Mutating a minibinder against a bacterial oxidoreductase domain

The starting design is a 64-residue minibinder whose helix lies along its target, a bacterial oxidoreductase FAD/NAD(P)-binding domain.

Target sequence: MAPLRAHLSHLFDTLHTSRNVSFWYGARSLRELFYQDYFNALAARCPNFSFHVALSEPQPSDQWTGPTGLVHEVFREQFRNGHGNPAEIEFYLCGPPLMIQASLQMLEAAGIKAAQISYDEFS

Starting design: QRIVRISREEAERLFEESLRRFLELIEELERTGRPRRRVRKRDEIFYDEEQGRPLNPFLLLVVN

Backbone model:
């Protein structure tokens, strides 16, 4: 695990962008997450990066007090509050087919164009 | 569709691959100013042996 973690850390540490990057990571429970401590540390040191976790099936041992539910639904509540220029926002999705489809419907209903959305669908 | 049984280590590598692809898209956007087009579906179902369930993460990056 240490060599893979060091490699991933290098990739994000070399990312240079003027845009704000929000990373929303959904899983059933904490044991299914990878690199939560790394992303928390990255968000702490990079003012243009934020990290958000939602668990849909938290286990008792997780002692979870954060957002519960599907992450695209948690994101929808915050996105509903509007944005300055939504035509310049880019969305990158990866996940199961039903969550991808629900997210596409939500984004399209909010006026986001297909050209602004890239995705990688896992079955 | 095919079921592919994977270990936690293999699931971690798939997660890293997805993030690497997203970072490449962000870097291309920063360099060129042109959004990248939609990426295609995988046709395998990845089965997480340790959880006894299909792999089910969801990643959403919002670049504003």
């Amino acid at each position: 695990m240490a060599p893979l973690r060091a490699h991933l850390s290098h990739l994000f540490d070399t990312l240079h962008t003027s845009r704000n990057v929000s990373f929303w990571y959904g899983a059933r429970s904490l044991r299914e997450l990878f690199y939560q401590d790394y992303f928390n540390a990255l968000a702490a040191r990079c003012p243009n990066f934020s990290f958000h976790v939602a668990l849909s099936e938290p286990q008792p041992s997780d002692q979870w007090t954060g957002p519960t539910g599907l992450v695209h639904e948690v994101f929808r509540e915050q996105f509903r509050n509007g944005h300055g220029n939504p035509a310049e926002i880019e969305f990158y999705l990866c996940g199961p087919p039903l969550m991808i489809q629900a997210s596409l419907q939500m984004l399209e209903a909010a006026g986001i164009k297909a050209a602004q959305i890239s995705y990688d669908e896992f079955s | 569709q095919r079921i592919v049984r994977i270990s936690r280590e293999e699931a971690e590598r798939l997660f890293e691959e997805s993030l690497r692809r997203f970072l490449e898209l962000i870097e291309e956007l920063e360099r060129t100013g042109r959004p990248r087009r939609r990426v295609r579906k995988r046709d395998e179902i990845f089965y997480d042996e340790e959880q006894g369930r299909p792999l089910n993460p969801f990643l959403l990056l919002v670049v504003n």

The binder's final strand, F58 to N64, makes backbone hydrogen bonds with two target segments, N20 to G26 and E90 to C94, while binder residues 39 to 46 meet the target's C-terminus. All structures and binding outcomes here are computed, not measured. Each round makes one mutation in the binder's parent sequence, the best design so far.

1. Suppose L60F is introduced. What happens to binding? Prediction: binding decreases. In the final strand, L60 rests against target W24, F75 and L93. Phenylalanine keeps these contacts and also reaches target F91, M106 and L107. The extra contact brings no benefit, perhaps because a rigid ring fits this space poorly. The starting design remains the parent.

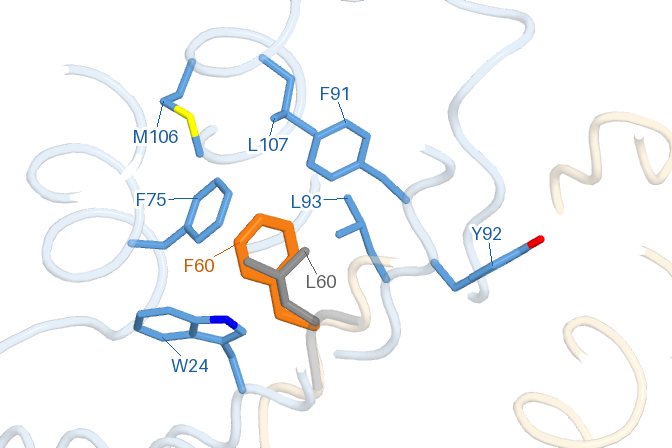
L60F near target W24, F75 and L93, with the old side chain gray, the new one orange and target residues blue. Each close-up shows one of several predicted models, with close polar atoms joined by dashes; the description keeps to bonds found in a majority of the models.

2. Does L29I favour or disfavour binding? Prediction: it strongly disfavours binding. L29, on the helix, lies against target R19 and E90, which isoleucine hardly reaches. Branching closer to the backbone probably spoils the fit. Binder R42 also loses its salt bridge to target D120. Leucine stays.

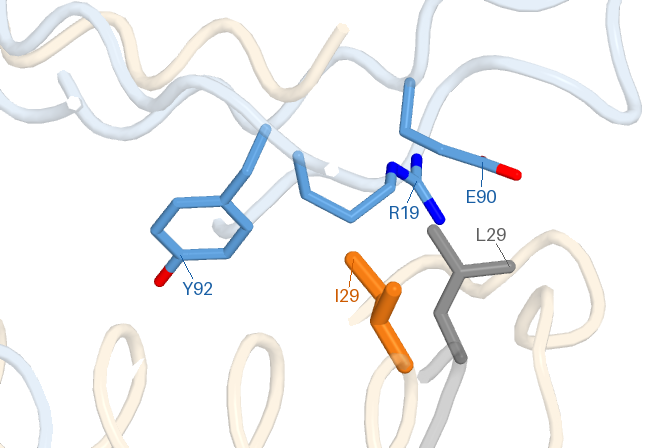
L29I beside target R19, E90 and Y92.

3. Is the L59Y variant a stronger binder than the parent sequence? Prediction: yes, much stronger. Both side chains at this final-strand position touch target F23, Y25 and C94, and the backbone bond to C94 persists. The larger ring may fill this aromatic site better, though the unchanged partners leave the size of the gain unexplained. L59Y joins the parent sequence.

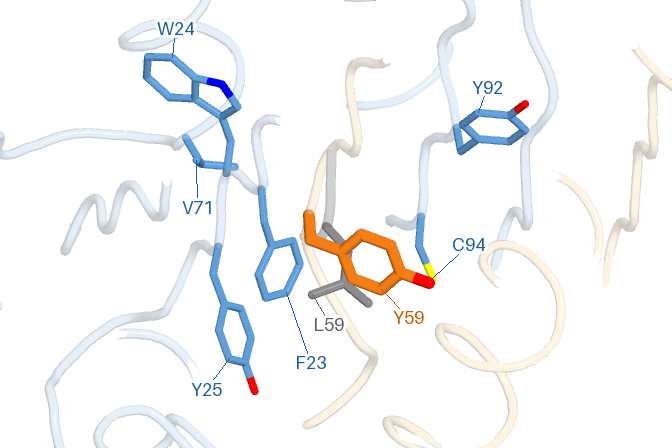
L59Y among target F23, Y25 and C94.

4. Where does V39A stand relative to the parent in binding? Prediction: behind it. V39, in a strand by the target's C-terminus, leans on target Y119. Alanine still touches that ring, but presumably covers less of it with a lone methyl group. Valine is retained.

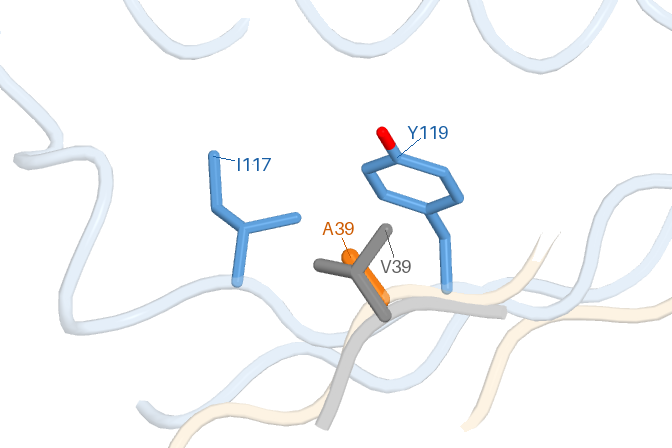
V39A next to target I117 and Y119.

5. Is V39S affinity-enhancing, affinity-reducing or affinity-neutral? Prediction: affinity-reducing. Serine keeps contact with target Y119 and adds a hydrogen bond to its backbone. As with alanine, the likely cost is losing valine's nonpolar bulk, which the new bond does not repay. The parent is unchanged.

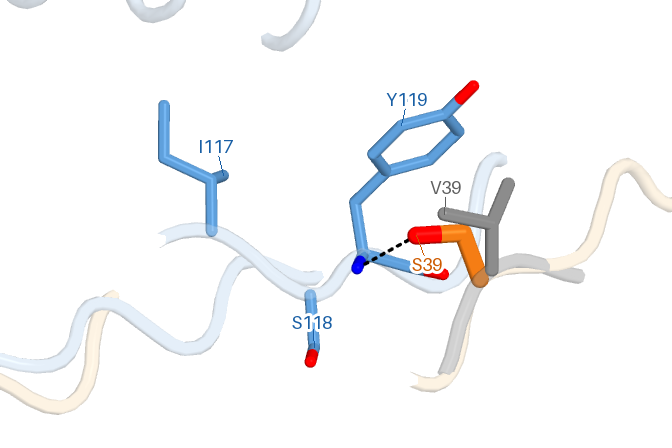
V39S alongside target I117, S118 and Y119.

6. What happens to binding with L61Q? Prediction: binding decreases. L61, in the final strand, contacts target F23 and Y92 and bonds to the Y92 backbone. Glutamine instead bonds to the backbone of target S22 and meets F75, I89 and F91. These are largely the former partners of binder V62, suggesting that the strand slips when a polar group replaces this leucine. The mutation is dropped.

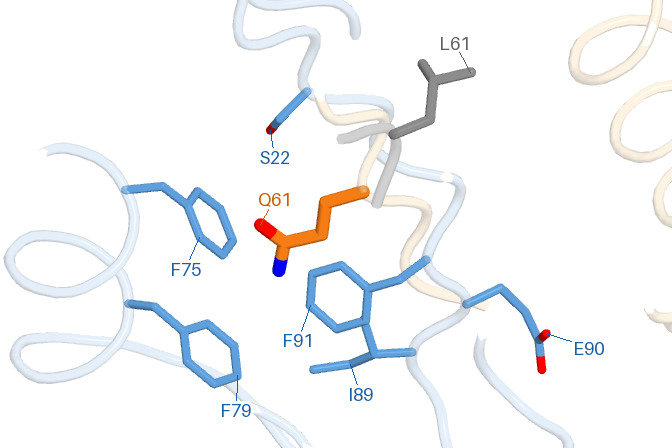
L61Q near target S22, F75, I89 and F91, with the old binder laid onto the new pose.

7. Does L23A favour or disfavour binding? Prediction: it does neither. On the helix, L23 touches target H7 and L8, whereas alanine only grazes target L4 and H7. Leucine's contacts here appear to contribute little. With nothing gained, the parent keeps L23.

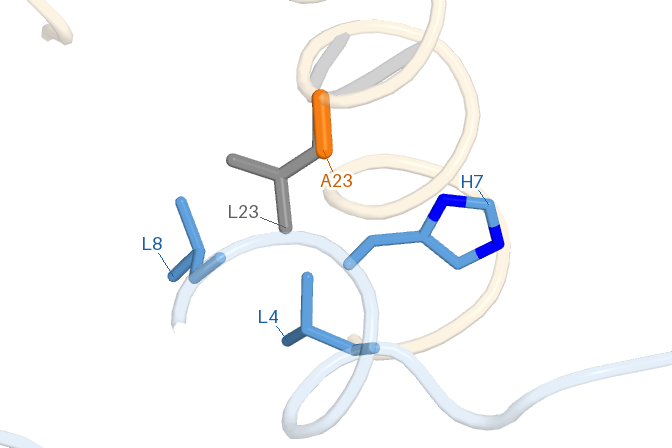
L23A facing target L4, H7 and L8.

8. Does E16A make a stronger binder than the parent? Prediction: no, about equivalent. E16, also on the helix, hydrogen-bonds to target Y35 and the M1 backbone and touches L4. Alanine loses both bonds and most of the contact. Such bonds may be worth little if water can readily replace them. E16 stays.

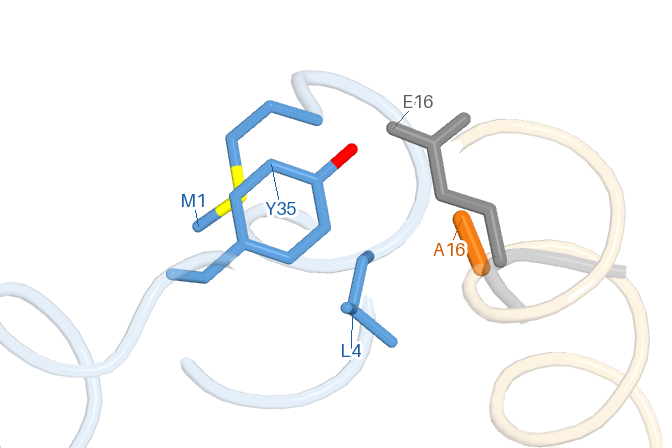
E16A near target M1, L4 and Y35.

9. How does L60Q compare with the parent in binding? Prediction: about level. Glutamine keeps the backbone bond to target W24 and contact with W24, F75 and L93, but gives up V71, H72 and M99, which leucine touches in this parent. A flexible, unbranched chain may adapt where phenylalanine cannot. New salt bridges from binder D48 and E50 to target R31 could also offset a loss. The mutation is not carried forward.

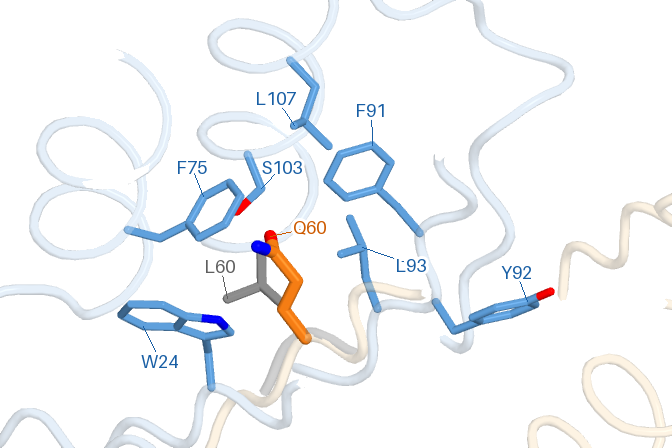
L60Q among target W24, F75 and L93.

10. How would you categorise the effect of L61S on affinity? Prediction: strongly affinity-reducing. Serine preserves the backbone bond to target Y92 but loses leucine's packing against F23 and Y92. Together with L61Q, this suggests that the position needs a sizeable hydrophobic side chain, and that backbone pairing alone is insufficient. Leucine is kept.

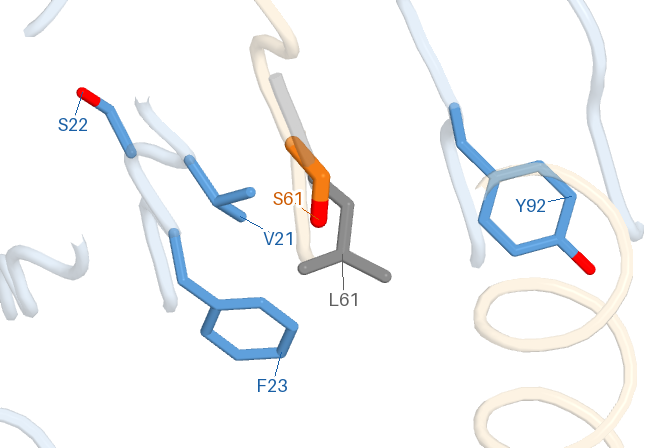
L61S beside target F23 and Y92.

11. Suppose S18Y is introduced. How does binding change? Prediction: binding decreases sharply. S18, on the helix, only brushes target C94 and D120, while tyrosine presses against C94 and F122. Further along, binder R8, E16 and L19 lose interactions with target L33, M1 and F23, respectively. The bulky ring may wedge the helix out of place. The parent keeps serine.

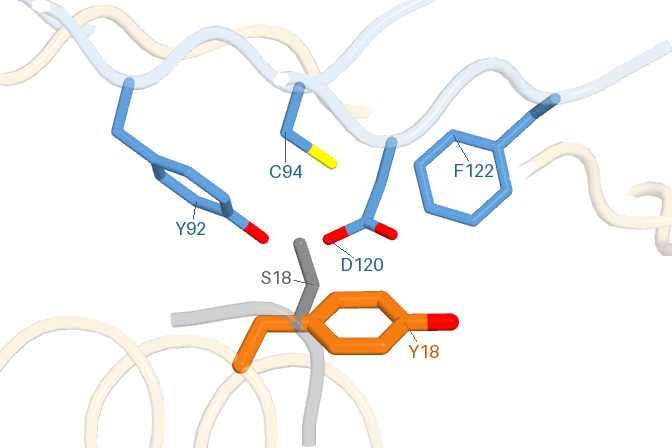
S18Y near target C94, D120 and F122.

12. Does R38F help or hinder binding? Prediction: it helps. Arginine and phenylalanine make the same backbone bonds from this strand to target S118 and Y119. Binder S18 gains a hydrogen bond to target D120, but that bond also appears with L61Q and L60Q, so the contacts offer no clear explanation. Phenylalanine may simply steady the strand. R38F enters the parent sequence, alongside L59Y.

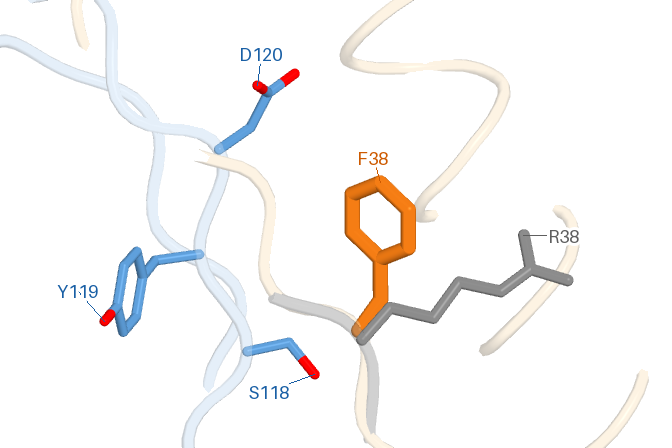
R38F next to target S118, Y119 and D120.

13. Is R42S a stronger binder than the parent? Prediction: no, weaker. From its loop, R42 forms a salt bridge with target D120, lies against F122 and makes backbone bonds to E121 and S123. Serine retains only the E121 bond, probably lacking both the reach and the charge. Binder R21 picks up a salt bridge to D120, evidently without making up the loss. Arginine stays.

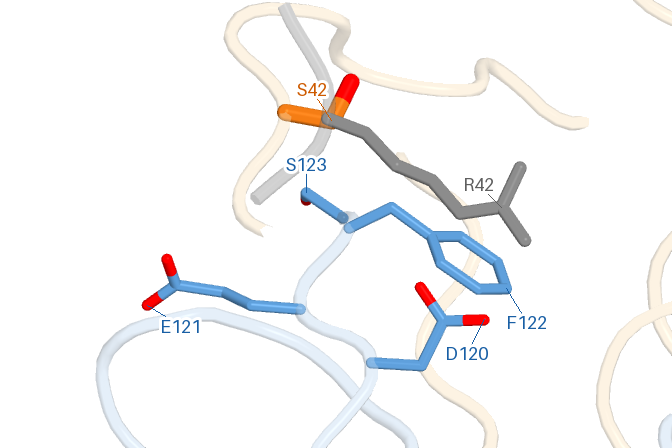
R42S by target D120, E121, F122 and S123.

14. Where does L23F stand against the parent in binding? Prediction: about level. Leucine in this parent touches target L4, H7 and L8, whereas phenylalanine touches L8 and L11. Since both shrinking and enlarging the side chain make little difference, this helix position seems permissive. The parent is unchanged.

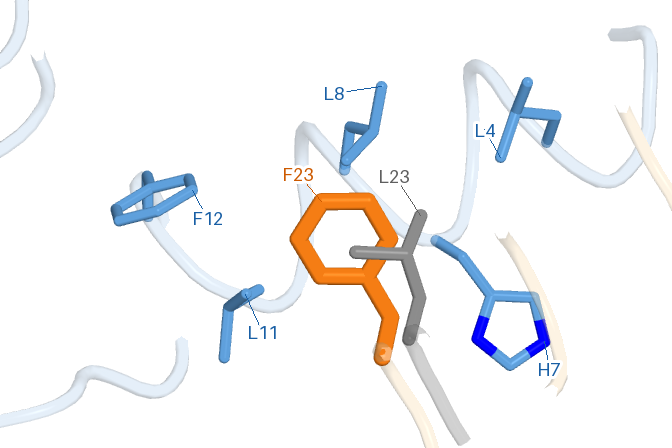
L23F facing target L4, H7, L8 and L11.

15. Does R42K enhance affinity, reduce it or leave it alone? Prediction: it reduces affinity. Lysine keeps the positive charge, the contact with target F122 and backbone bonds to E121 and S123. Like serine, however, it loses the salt bridge to target D120. Arginine's longer reach and broad guanidinium group probably matter for that bridge, and R42 is retained.

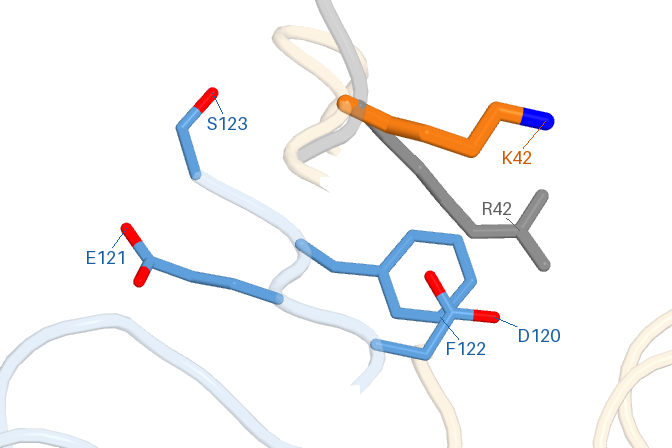
R42K alongside target D120, F122 and S123.

16. What happens to binding with L60H? Prediction: binding decreases. Histidine keeps the backbone bond to target W24 and touches H72, F75 and L93, but loses packing with W24, V71 and M99. Glutamine sheds contacts without penalty, and phenylalanine adds some yet fares worse, so ring shape is a likelier cause than polarity alone. Leucine stays.

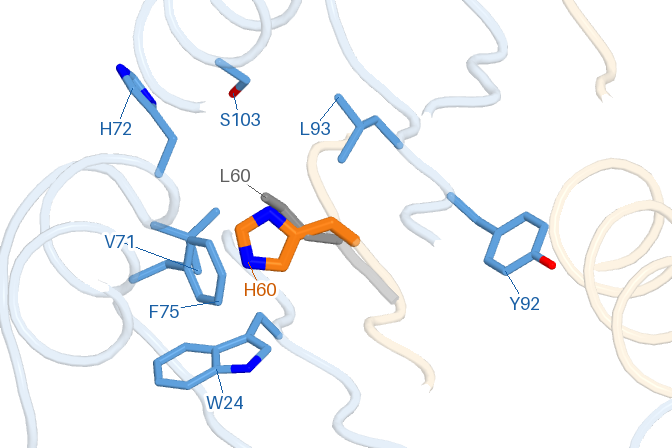
L60H among target W24, H72, F75 and L93.

The best design overall carries L59Y and R38F. It is predicted to bind far better than the starting design, with a confidently modelled interface.

Final design: QRIVRISREEAERLFEESLRRFLELIEELERTGRPRRFVRKRDEIFYDEEQGRPLNPFYLLVVN

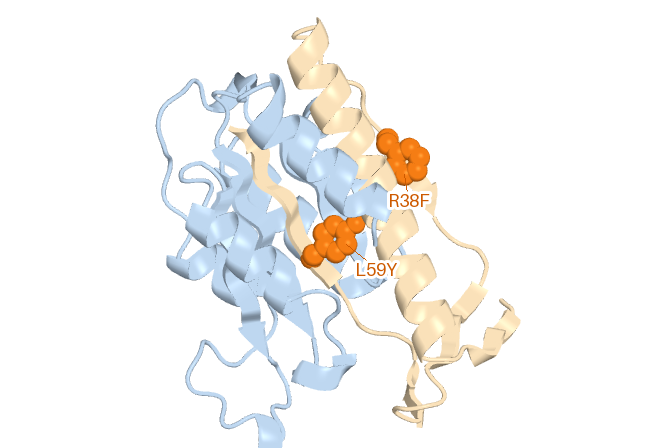
The whole final complex, with the target pale blue, the binder pale orange and the side chains that differ from the start shown as orange spheres.

Against this target, the predictions favour a binder strand paired with both target segments and carrying well-fitted side chains. Tyrosine suits binder position 59, against target F23, Y25 and C94. Position 61 needs a hydrophobe such as leucine against target F23 and Y92, while position 60 accepts leucine or glutamine.

At the target's C-terminus, they favour phenylalanine at binder position 38, valine at 39 against target Y119, and arginine at 42 to bridge to target D120. On the binder helix, they favour a small residue such as serine at 18 and leucine at 29, whereas positions 16 and 23 tolerate the substitutions tried.

The changes to avoid, by these predictions, are rings at binder position 60, polar residues at 61, smaller side chains at 39, serine or lysine at 42, a bulky ring at 18 and isoleucine at 29.